The starting design was a 63-residue minibinder of three helices, set against a type III secretion system protein of the HrpB1/HrpK family from Burkholderiaceae.

Target sequence: MDIAETHRATDAASMGQVVADSIIENRLDEAEALLQELNEAYPETRNKLVFPVMIAIQRGLATEAWQLVNGLPDDQCAELKALCLRQMNDPSWYGYAESCVDHSDPNIRSAMRNLLDRSEADDIHPFYR

Starting binder: MSEAERIIERLVRRFRRHPQSERGVRLVDRAVRRVREHADEMDDDEVLNVFIFVLLIYFFRSP

A model of the two together, with the target as the first chain:
């Protein structure tokens, strides 16, 4: 049976939640299979890269993870580029992390400020209380 | 309890079973608390972004 066309209006995000669950529990073969199913049903480019990058890093394949993002424009997936380069001990990760400190996504912004030691001690903006 | 809420509780449990900085724990707890208190106002993409945030903090922990 070929059900590659199966989809629901809210299912992409809930499938992504299950992929995230599989990643943190280190069930990486399952995470990859679920990710392939998600990508076939909902070809959304941004969410696709976060999971394959994280899966590759968790498998110890940070250089392969970097290959997924290194061809993108400088301002695309900068938080993932920082993640990959940091796992590779490449100091270029600082520049990518710095480019995210005013990122429009507050979660990315907060994670990058925390990584750079800016949100912890010195000058916490009231919006992050 | 919705399925998203069950998954986020499992995510938090697993997150806390690994070595984490105290600041990383605080950031995650704040984000998860927002989901618990405002889930009815958040769409599924916003909830997924919290899950991705938890993973980001987890992966940026000291190796």
């Amino acid at each position: 049976m070929d059900i590659a066309e199966t989809h629901r209006a809210t299912d992409a995000a809930s499938m992504g939640q299950v992929v995230a669950d599989s990643i943190i529990e280190n069930r990486l073969d399952e995470a990859e299979a679920l990710l392939q199913e998600l990508n076939e049903a909902y070809p959304e480019t941004r969410n696709k890269l976060v999971f394959p990058v994280m899966i590759a890093i968790q498998r110890g394949l940070a250089t392969e993870a970097w290959q997924l993002v290194n061809g993108l424009p400088d301002d695309q997936c900068a938080e993932l580029k920082a993640l990959c380069l940091r796992q590779m001990n490449d100091p270029s990760w600082y520049g990518y992390a710095e480019s995210c400190v005013d990122h429009s996504d507050p979660n990315i912004r907060s994670a990058m400020r925390n990584l750079l030691d800016r949100s912890e001690a010195d000058d916490i903006h009231p919006f992050y209380r | 309890m919705s399925e998203a809420e069950r998954i986020i509780e499992r995510l938090v449990r697993r997150f806390r079973r690994h070595p984490q900085s105290e600041r990383g724990v605080r950031l995650v707890d704040r984000a998860v608390r927002r989901v618990r208190e405002h889930a009815d106002e958040m769409d599924d993409d916003e909830v997924l972004n919290v899950f991705i945030f938890v993973l980001l903090i987890y992966f940026f922990r000291s190796p």

The binder's third helix supplied most of the interface, laying Leu55, Leu56, Phe59 and Phe60 across a nonpolar target surface that included Ile24, Met54, Leu83 and Ala111. From the first helix, Arg10 and Arg14 formed salt bridges with the target's Asp21 and Glu25, while Arg23 of the second paired with the target's Asp117 and Glu120. All structures and outcomes here were computed rather than measured, and real binding may differ. Each mutant was made from the best design so far, called the parent, and compared with it.

## Mutant 1: Arg10

Modelling the substitution of arginine 10 to glutamate suggested poorer binding to the target. The salt bridge to target Asp21 disappeared, the glutamate only grazed target Gln17, and the binder shifted. Placing an acid near another acid probably loosened the first helix's hold.

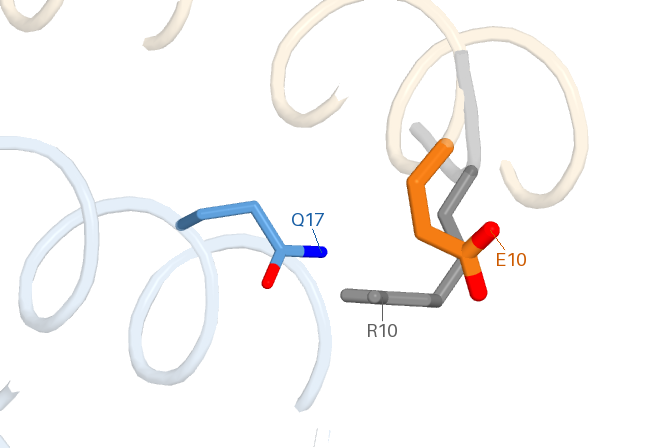
Arginine 10 to glutamate near target Gln17, with the old side chain gray, the new one orange and the target residue blue. In every panel, a dashed line is a polar contact in that particular model; only those that persist from model to model count as bonds in the text.

## Mutant 2: Leu48

The mutant with leucine 48 changed to methionine was assessed next, and its predicted binding was weaker than the parent's. On the third helix, leucine had rested against the target's Ala13, Gly16 and Gln17; methionine met its Ala12, Gly16 and Phe51. The binder's Phe51 and Ile52 lost some packing, suggesting that the longer side chain unsettled its neighbours.

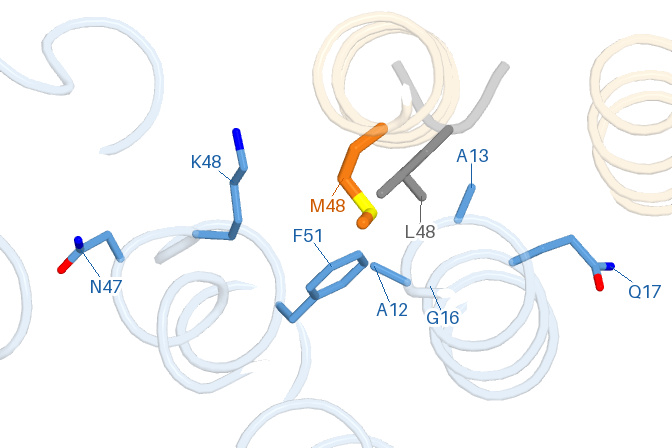
Leucine 48 to methionine among target Ala12, Ala13, Gly16, Gln17 and Phe51.

## Mutant 3: Arg30 and Leu48

With arginine 30 changed to phenylalanine and leucine 48 to valine, the binder was predicted to grip the target about as tightly as before. It sat differently, however. Position 30 traded hydrogen bonds to the target's C-terminal backbone for packing against its Asp21, Ile24 and Glu25, and Val48 moved to target Arg118. The tie thus said little about either original site, and the parent was retained.

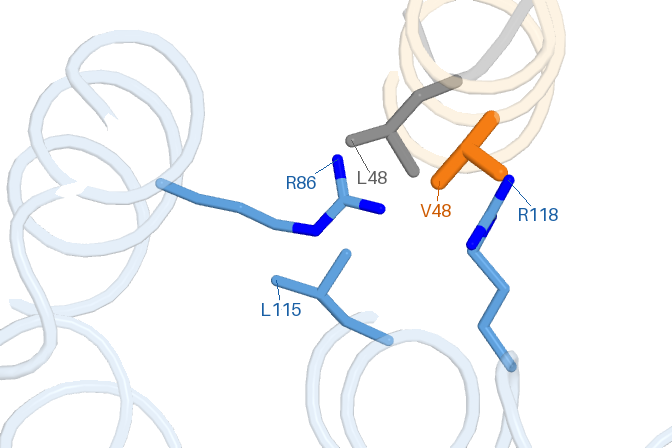
Leucine 48 to valine, with target Arg86, Leu115 and Arg118.

## Mutant 4: Val47 and Leu56

Carrying valine 47 to arginine and leucine 56 to tryptophan, the modelled complex appeared far less stable than the parent's. Val47 had touched target Gln17, and Leu56 had lain against target Met54 and Ala111. The mutant could not be placed reliably, so crowding by the large indole ring remained a conjecture, and the arginine may also have contributed.

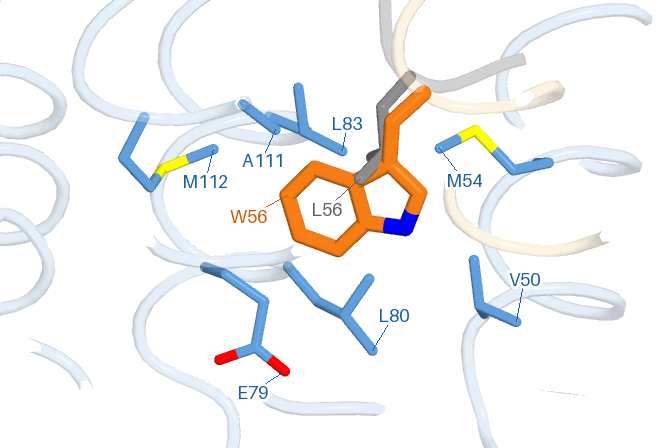
Leucine 56 to tryptophan, with target Met54, Glu79, Leu83 and Ala111.

## Mutant 5: Arg10

Evaluating arginine 10 to glutamine gave a prediction of poorer binding. Like glutamate, glutamine lost the salt bridge to target Asp21 and scarcely reached target Gln17. Since a neutral replacement also cost something, the positive charge itself seemed useful in this arrangement.

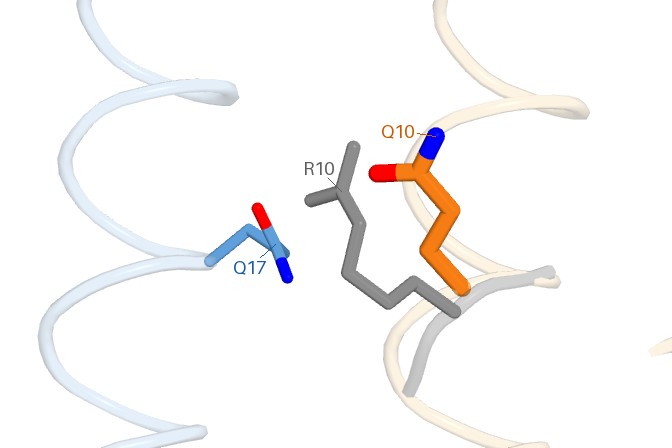
Arginine 10 to glutamine beside target Gln17.

## Mutant 6: Arg61

For arginine 61 to phenylalanine, computed binding was far stronger than the parent's. Near the end of the third helix, arginine had merely brushed target Arg86, whereas the ring settled against target Ala111, Asn114 and Leu115. Covering this largely nonpolar patch probably explained the gain. The binder also shifted: Arg14 took over the salt bridge to target Asp21 from Arg10, and His18 reached target Ile24. This mutant became the parent.

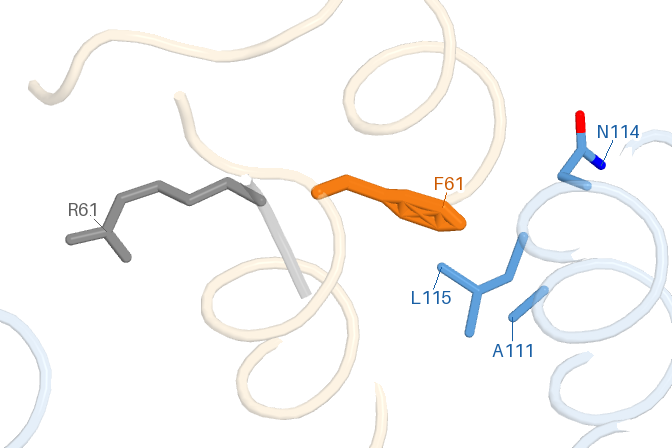
Arginine 61 to phenylalanine against target Ala111, Asn114 and Leu115.

## Mutant 7: Arg10

The arginine 10 to glutamate form of the new parent was predicted to hold the target less tightly. Both side chains made only glancing contact with target Gln17, so direct contacts did not explain the loss. Longer-range repulsion from the target's Asp21 and Glu25 was one possibility.

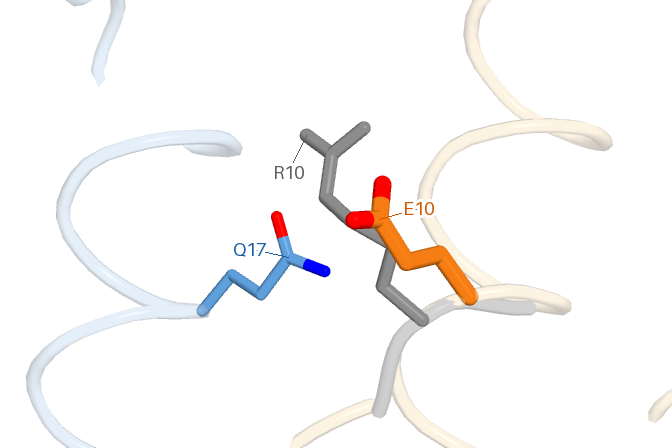
Arginine 10 to glutamate, with target Gln17.

## Mutant 8: Leu56 and Phe61

With leucine 56 changed to phenylalanine and phenylalanine 61 to tyrosine, the predicted complex looked much less stable. Phe56 kept leucine's contacts with target Met54 and Glu79 and added Leu83 and Met112. Tyr61 hydrogen-bonded to the target backbone at Ala111 and Leu115, but of the earlier ring packing it kept only that on Leu115. Extra bulk or a partly buried hydroxyl may have outweighed the new contacts; the two effects could not be separated.

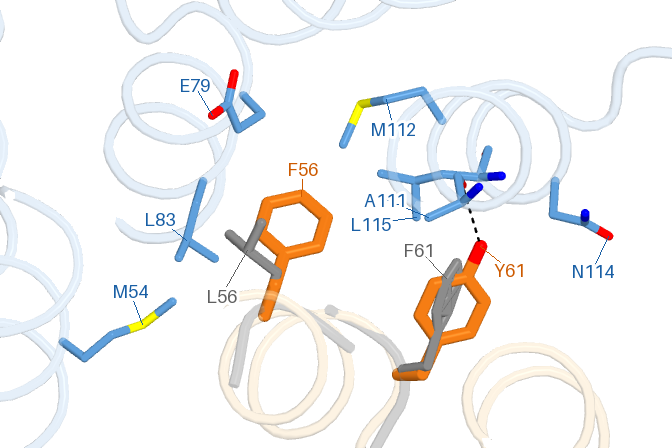
Leucine 56 to phenylalanine and phenylalanine 61 to tyrosine, with target Met54, Leu83, Ala111 and Leu115.

## Mutant 9: Arg26 and Leu27

Calculations on arginine 26 to glutamate with leucine 27 to proline suggested far poorer binding. In the second helix, Arg26 had hydrogen-bonded to target Asn114, and Leu27 had covered target Ser110, Ala111 and Asn114. The binder now lay differently, with Glu26 bonded to target Gln17 and Pro27 just reaching target Ile24. Proline tends to break helices, although the charge reversal could also have mattered.

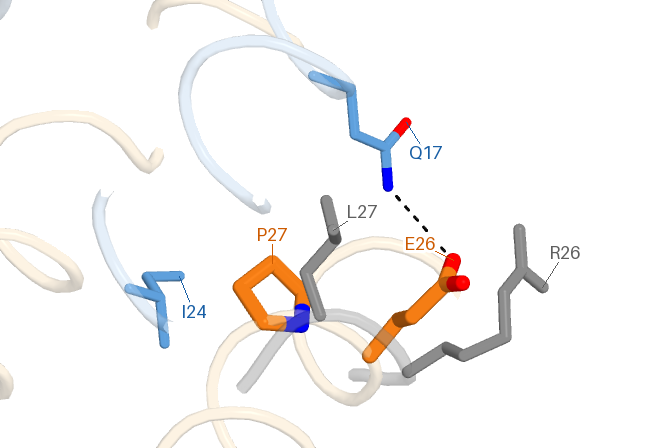
Arginine 26 to glutamate and leucine 27 to proline, with target Gln17 and Ile24.

## Mutant 10: Leu56

When leucine 56 to valine was assessed, the expected binding was weaker than the parent's. Valine touched target Leu83 in place of Met54 and Glu79, and the binder's Leu27 and Phe53 both came away from target Ala111. Being shorter and branched nearer the backbone, valine apparently could not reproduce leucine's fit.

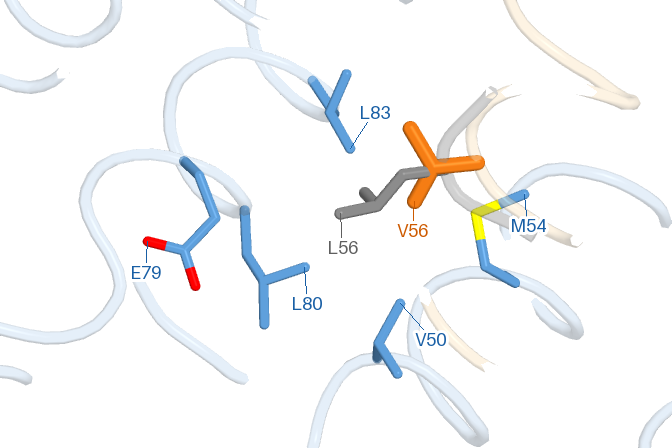
Leucine 56 to valine among target Met54, Glu79 and Leu83.

## Mutant 11: Leu55 and Phe61

The binder bearing leucine 55 to tyrosine and phenylalanine 61 to leucine was predicted to grip about as tightly as the parent. Position 55 left the target's nonpolar surface around Ala20, Ile24 and Met54 for its Ser110 and Ala111, while position 61 moved to its Gly16 and Gln17. With the binder so rearranged, the result did not show that either original site tolerated the change. Neither substitution was kept.

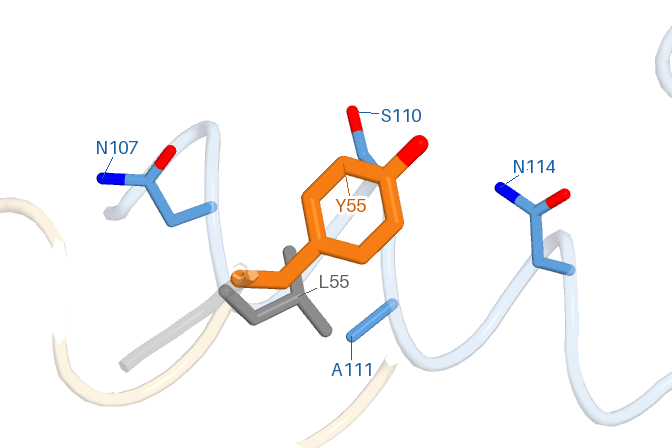
Leucine 55 to tyrosine, with target Asn107, Ser110, Ala111 and Asn114.

## Mutant 12: Phe53

Carrying phenylalanine 53 to glycine, the computed complex appeared far less stable. The ring had leaned on target Asn107 and Ala111; glycine, in a differently placed binder, made only marginal contact with target Met54. The substitution removed packing and probably also made the main binding helix more flexible.

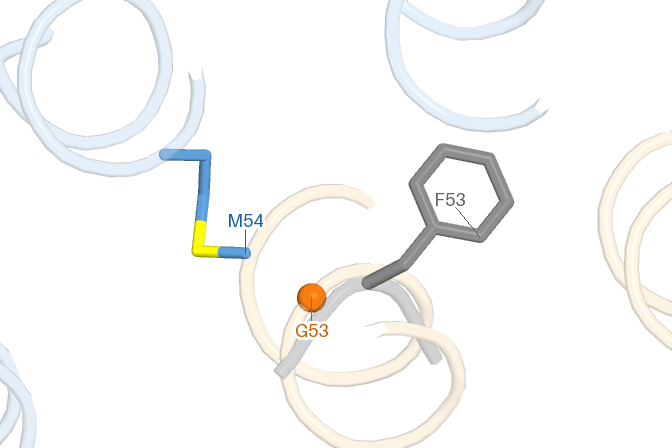
Phenylalanine 53 to glycine, with target Met54.

## Mutant 13: Leu56

Modelling leucine 56 to aspartate pointed to far poorer binding. The binder took up another position, in which aspartate had lost target Met54 and lay against target Val50 and Glu79. Stripping water from a carboxylate and holding it beside another was probably costly, a penalty that uncharged leucine avoided.

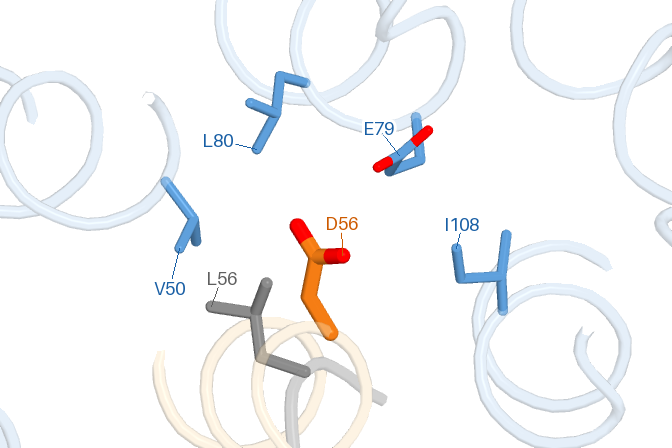
Leucine 56 to aspartate near target Val50 and Glu79.

## Mutant 14: Arg34

In the case of arginine 34 to leucine, predicted binding fell below the parent's. This second-helix arginine had lain against target Pro106 and hydrogen-bonded to target Asn107, which leucine hardly touched. The site seemed to favor a long side chain with a polar tip.

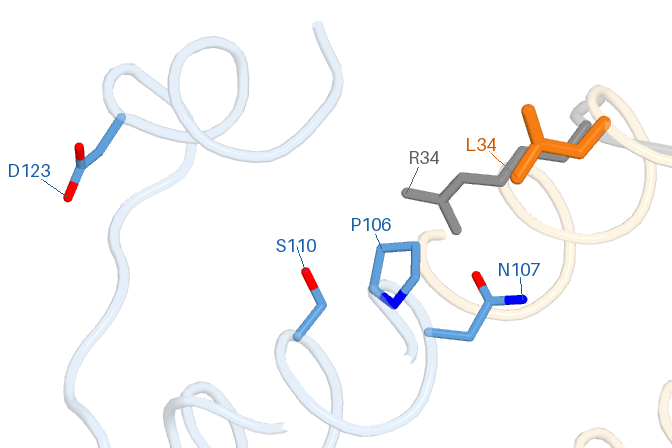
Arginine 34 to leucine beside target Pro106 and Asn107.

## Mutant 15: Phe59

The phenylalanine 59 to alanine form was predicted to grip the target more tightly. The ring had contacted the target's Ile23, Met54, Ile57, Gln58 and Leu83, of which alanine kept only Met54 and Leu83. Elsewhere, binder Leu55 gained target Val50 and binder Asp44 gained target Ala13, while binder Leu56 lost target Met54. The contacts gave no clear explanation, though removing bulk may have let the helix seat better. This mutant became the parent.

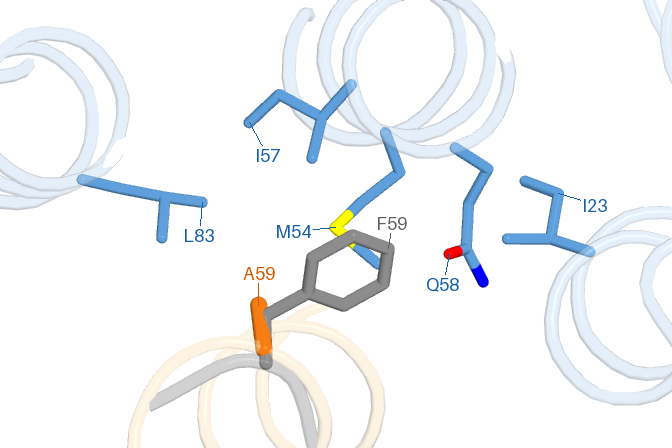
Phenylalanine 59 to alanine among target Ile23, Met54, Ile57, Gln58 and Leu83.

## Mutant 16: His18

With histidine 18 changed to phenylalanine, the modelled complex seemed far less stable. From the loop after the first helix, histidine had both touched target Ile24 and hydrogen-bonded to its backbone. Phenylalanine, whose ring cannot make that bond, ended up against target Pro106 as the binder shifted. The imidazole had probably helped to hold the binder in register.

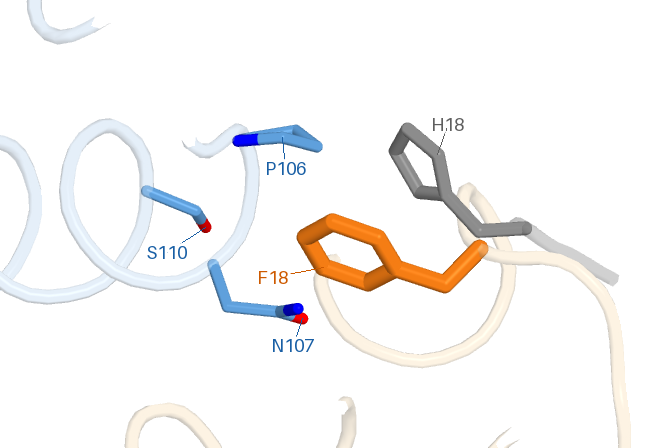
Histidine 18 to phenylalanine, with target Pro106, Asn107 and Ser110.

## Mutant 17: Arg14 and Phe51

Calculations on arginine 14 to threonine with phenylalanine 51 to valine suggested better binding. Threonine preserved the packing against target Asp21, Ile24 and Glu25, replacing the salt bridge to Asp21 with a hydrogen bond. Valine kept target Gln17 but gave up Ala13 and Gly16. Meanwhile binder Arg17 formed a salt bridge with target Glu25, and binder Asp44 and Leu48 made new contacts with target Ala13. Smaller side chains may have let these neighbours approach, but neither substitution could be credited alone. Both were carried forward.

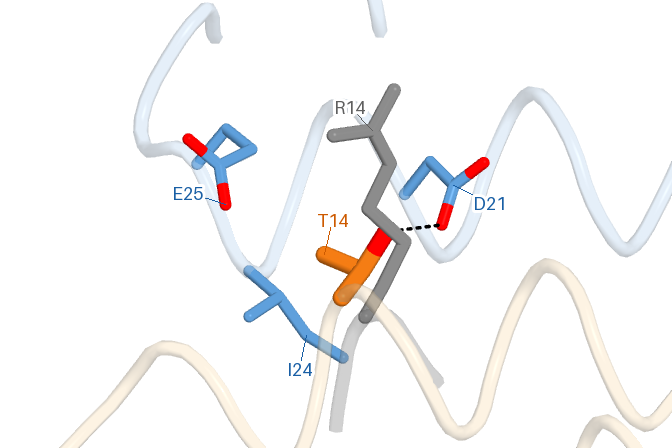
Arginine 14 to threonine against target Asp21, Ile24 and Glu25.

## Mutant 18: Arg10 and Asp44

For arginine 10 to leucine with aspartate 44 to histidine, computed binding was on par with the parent's. Leucine still touched target Gln17 but lost arginine's hydrogen bond to it. Histidine, early in the third helix, removed a negative charge near target Asp11 but gave up hydrogen bonds to the target backbone at Ala12 and Ala13. Gains and losses may have cancelled, and the parent stood.

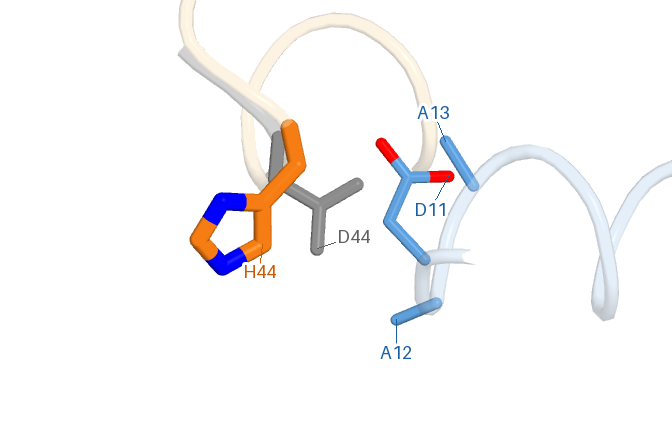
Aspartate 44 to histidine near target Asp11, Ala12 and Ala13.

## What the target favored

The best design overall was mutant 17, predicted to bind far better than the start. It combined arginine 14 to threonine, phenylalanine 51 to valine, phenylalanine 59 to alanine and arginine 61 to phenylalanine.

Final binder: MSEAERIIERLVRTFRRHPQSERGVRLVDRAVRRVREHADEMDDDEVLNVVIFVLLIYAFFSP

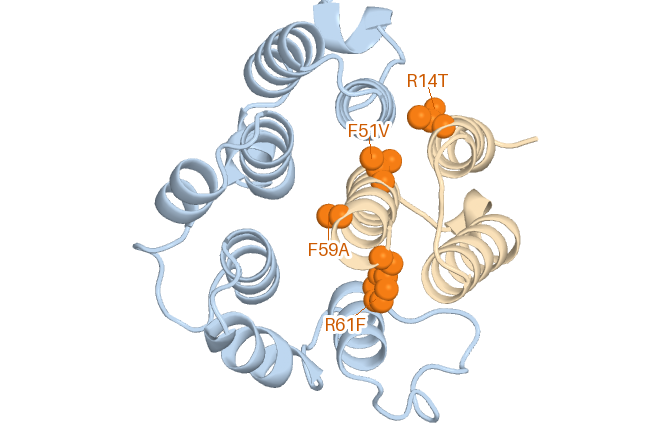
The final complex, with the target pale blue, the binder pale orange and the side chains that differ from the start as orange spheres.

The predictions favored a nonpolar third helix with side chains sized to each site. Leu55 and Phe60 covered the target surface running from Ile24 through Met54 to Leu83. Phenylalanine suited position 53, by target Asn107, and especially position 61, by target Asn114 and Leu115, whereas position 59 did better with alanine. Leucine was preferred to methionine at 48, and to valine or aspartate at 56; aromatic residues at 56 appeared only in double mutants, both far poorer.

Around this core, the predictions favored polar binder residues: histidine at 18, arginine at 34, and arginine over glutamate or glutamine at 10. Threonine at 14 and valine at 51 were favored as a pair. The changes to avoid, on this computed evidence, were acids at 10 and 56, nonpolar replacements for the hydrogen-bonding residues at 18 and 34, glycine at 53 and, probably, proline within the second helix.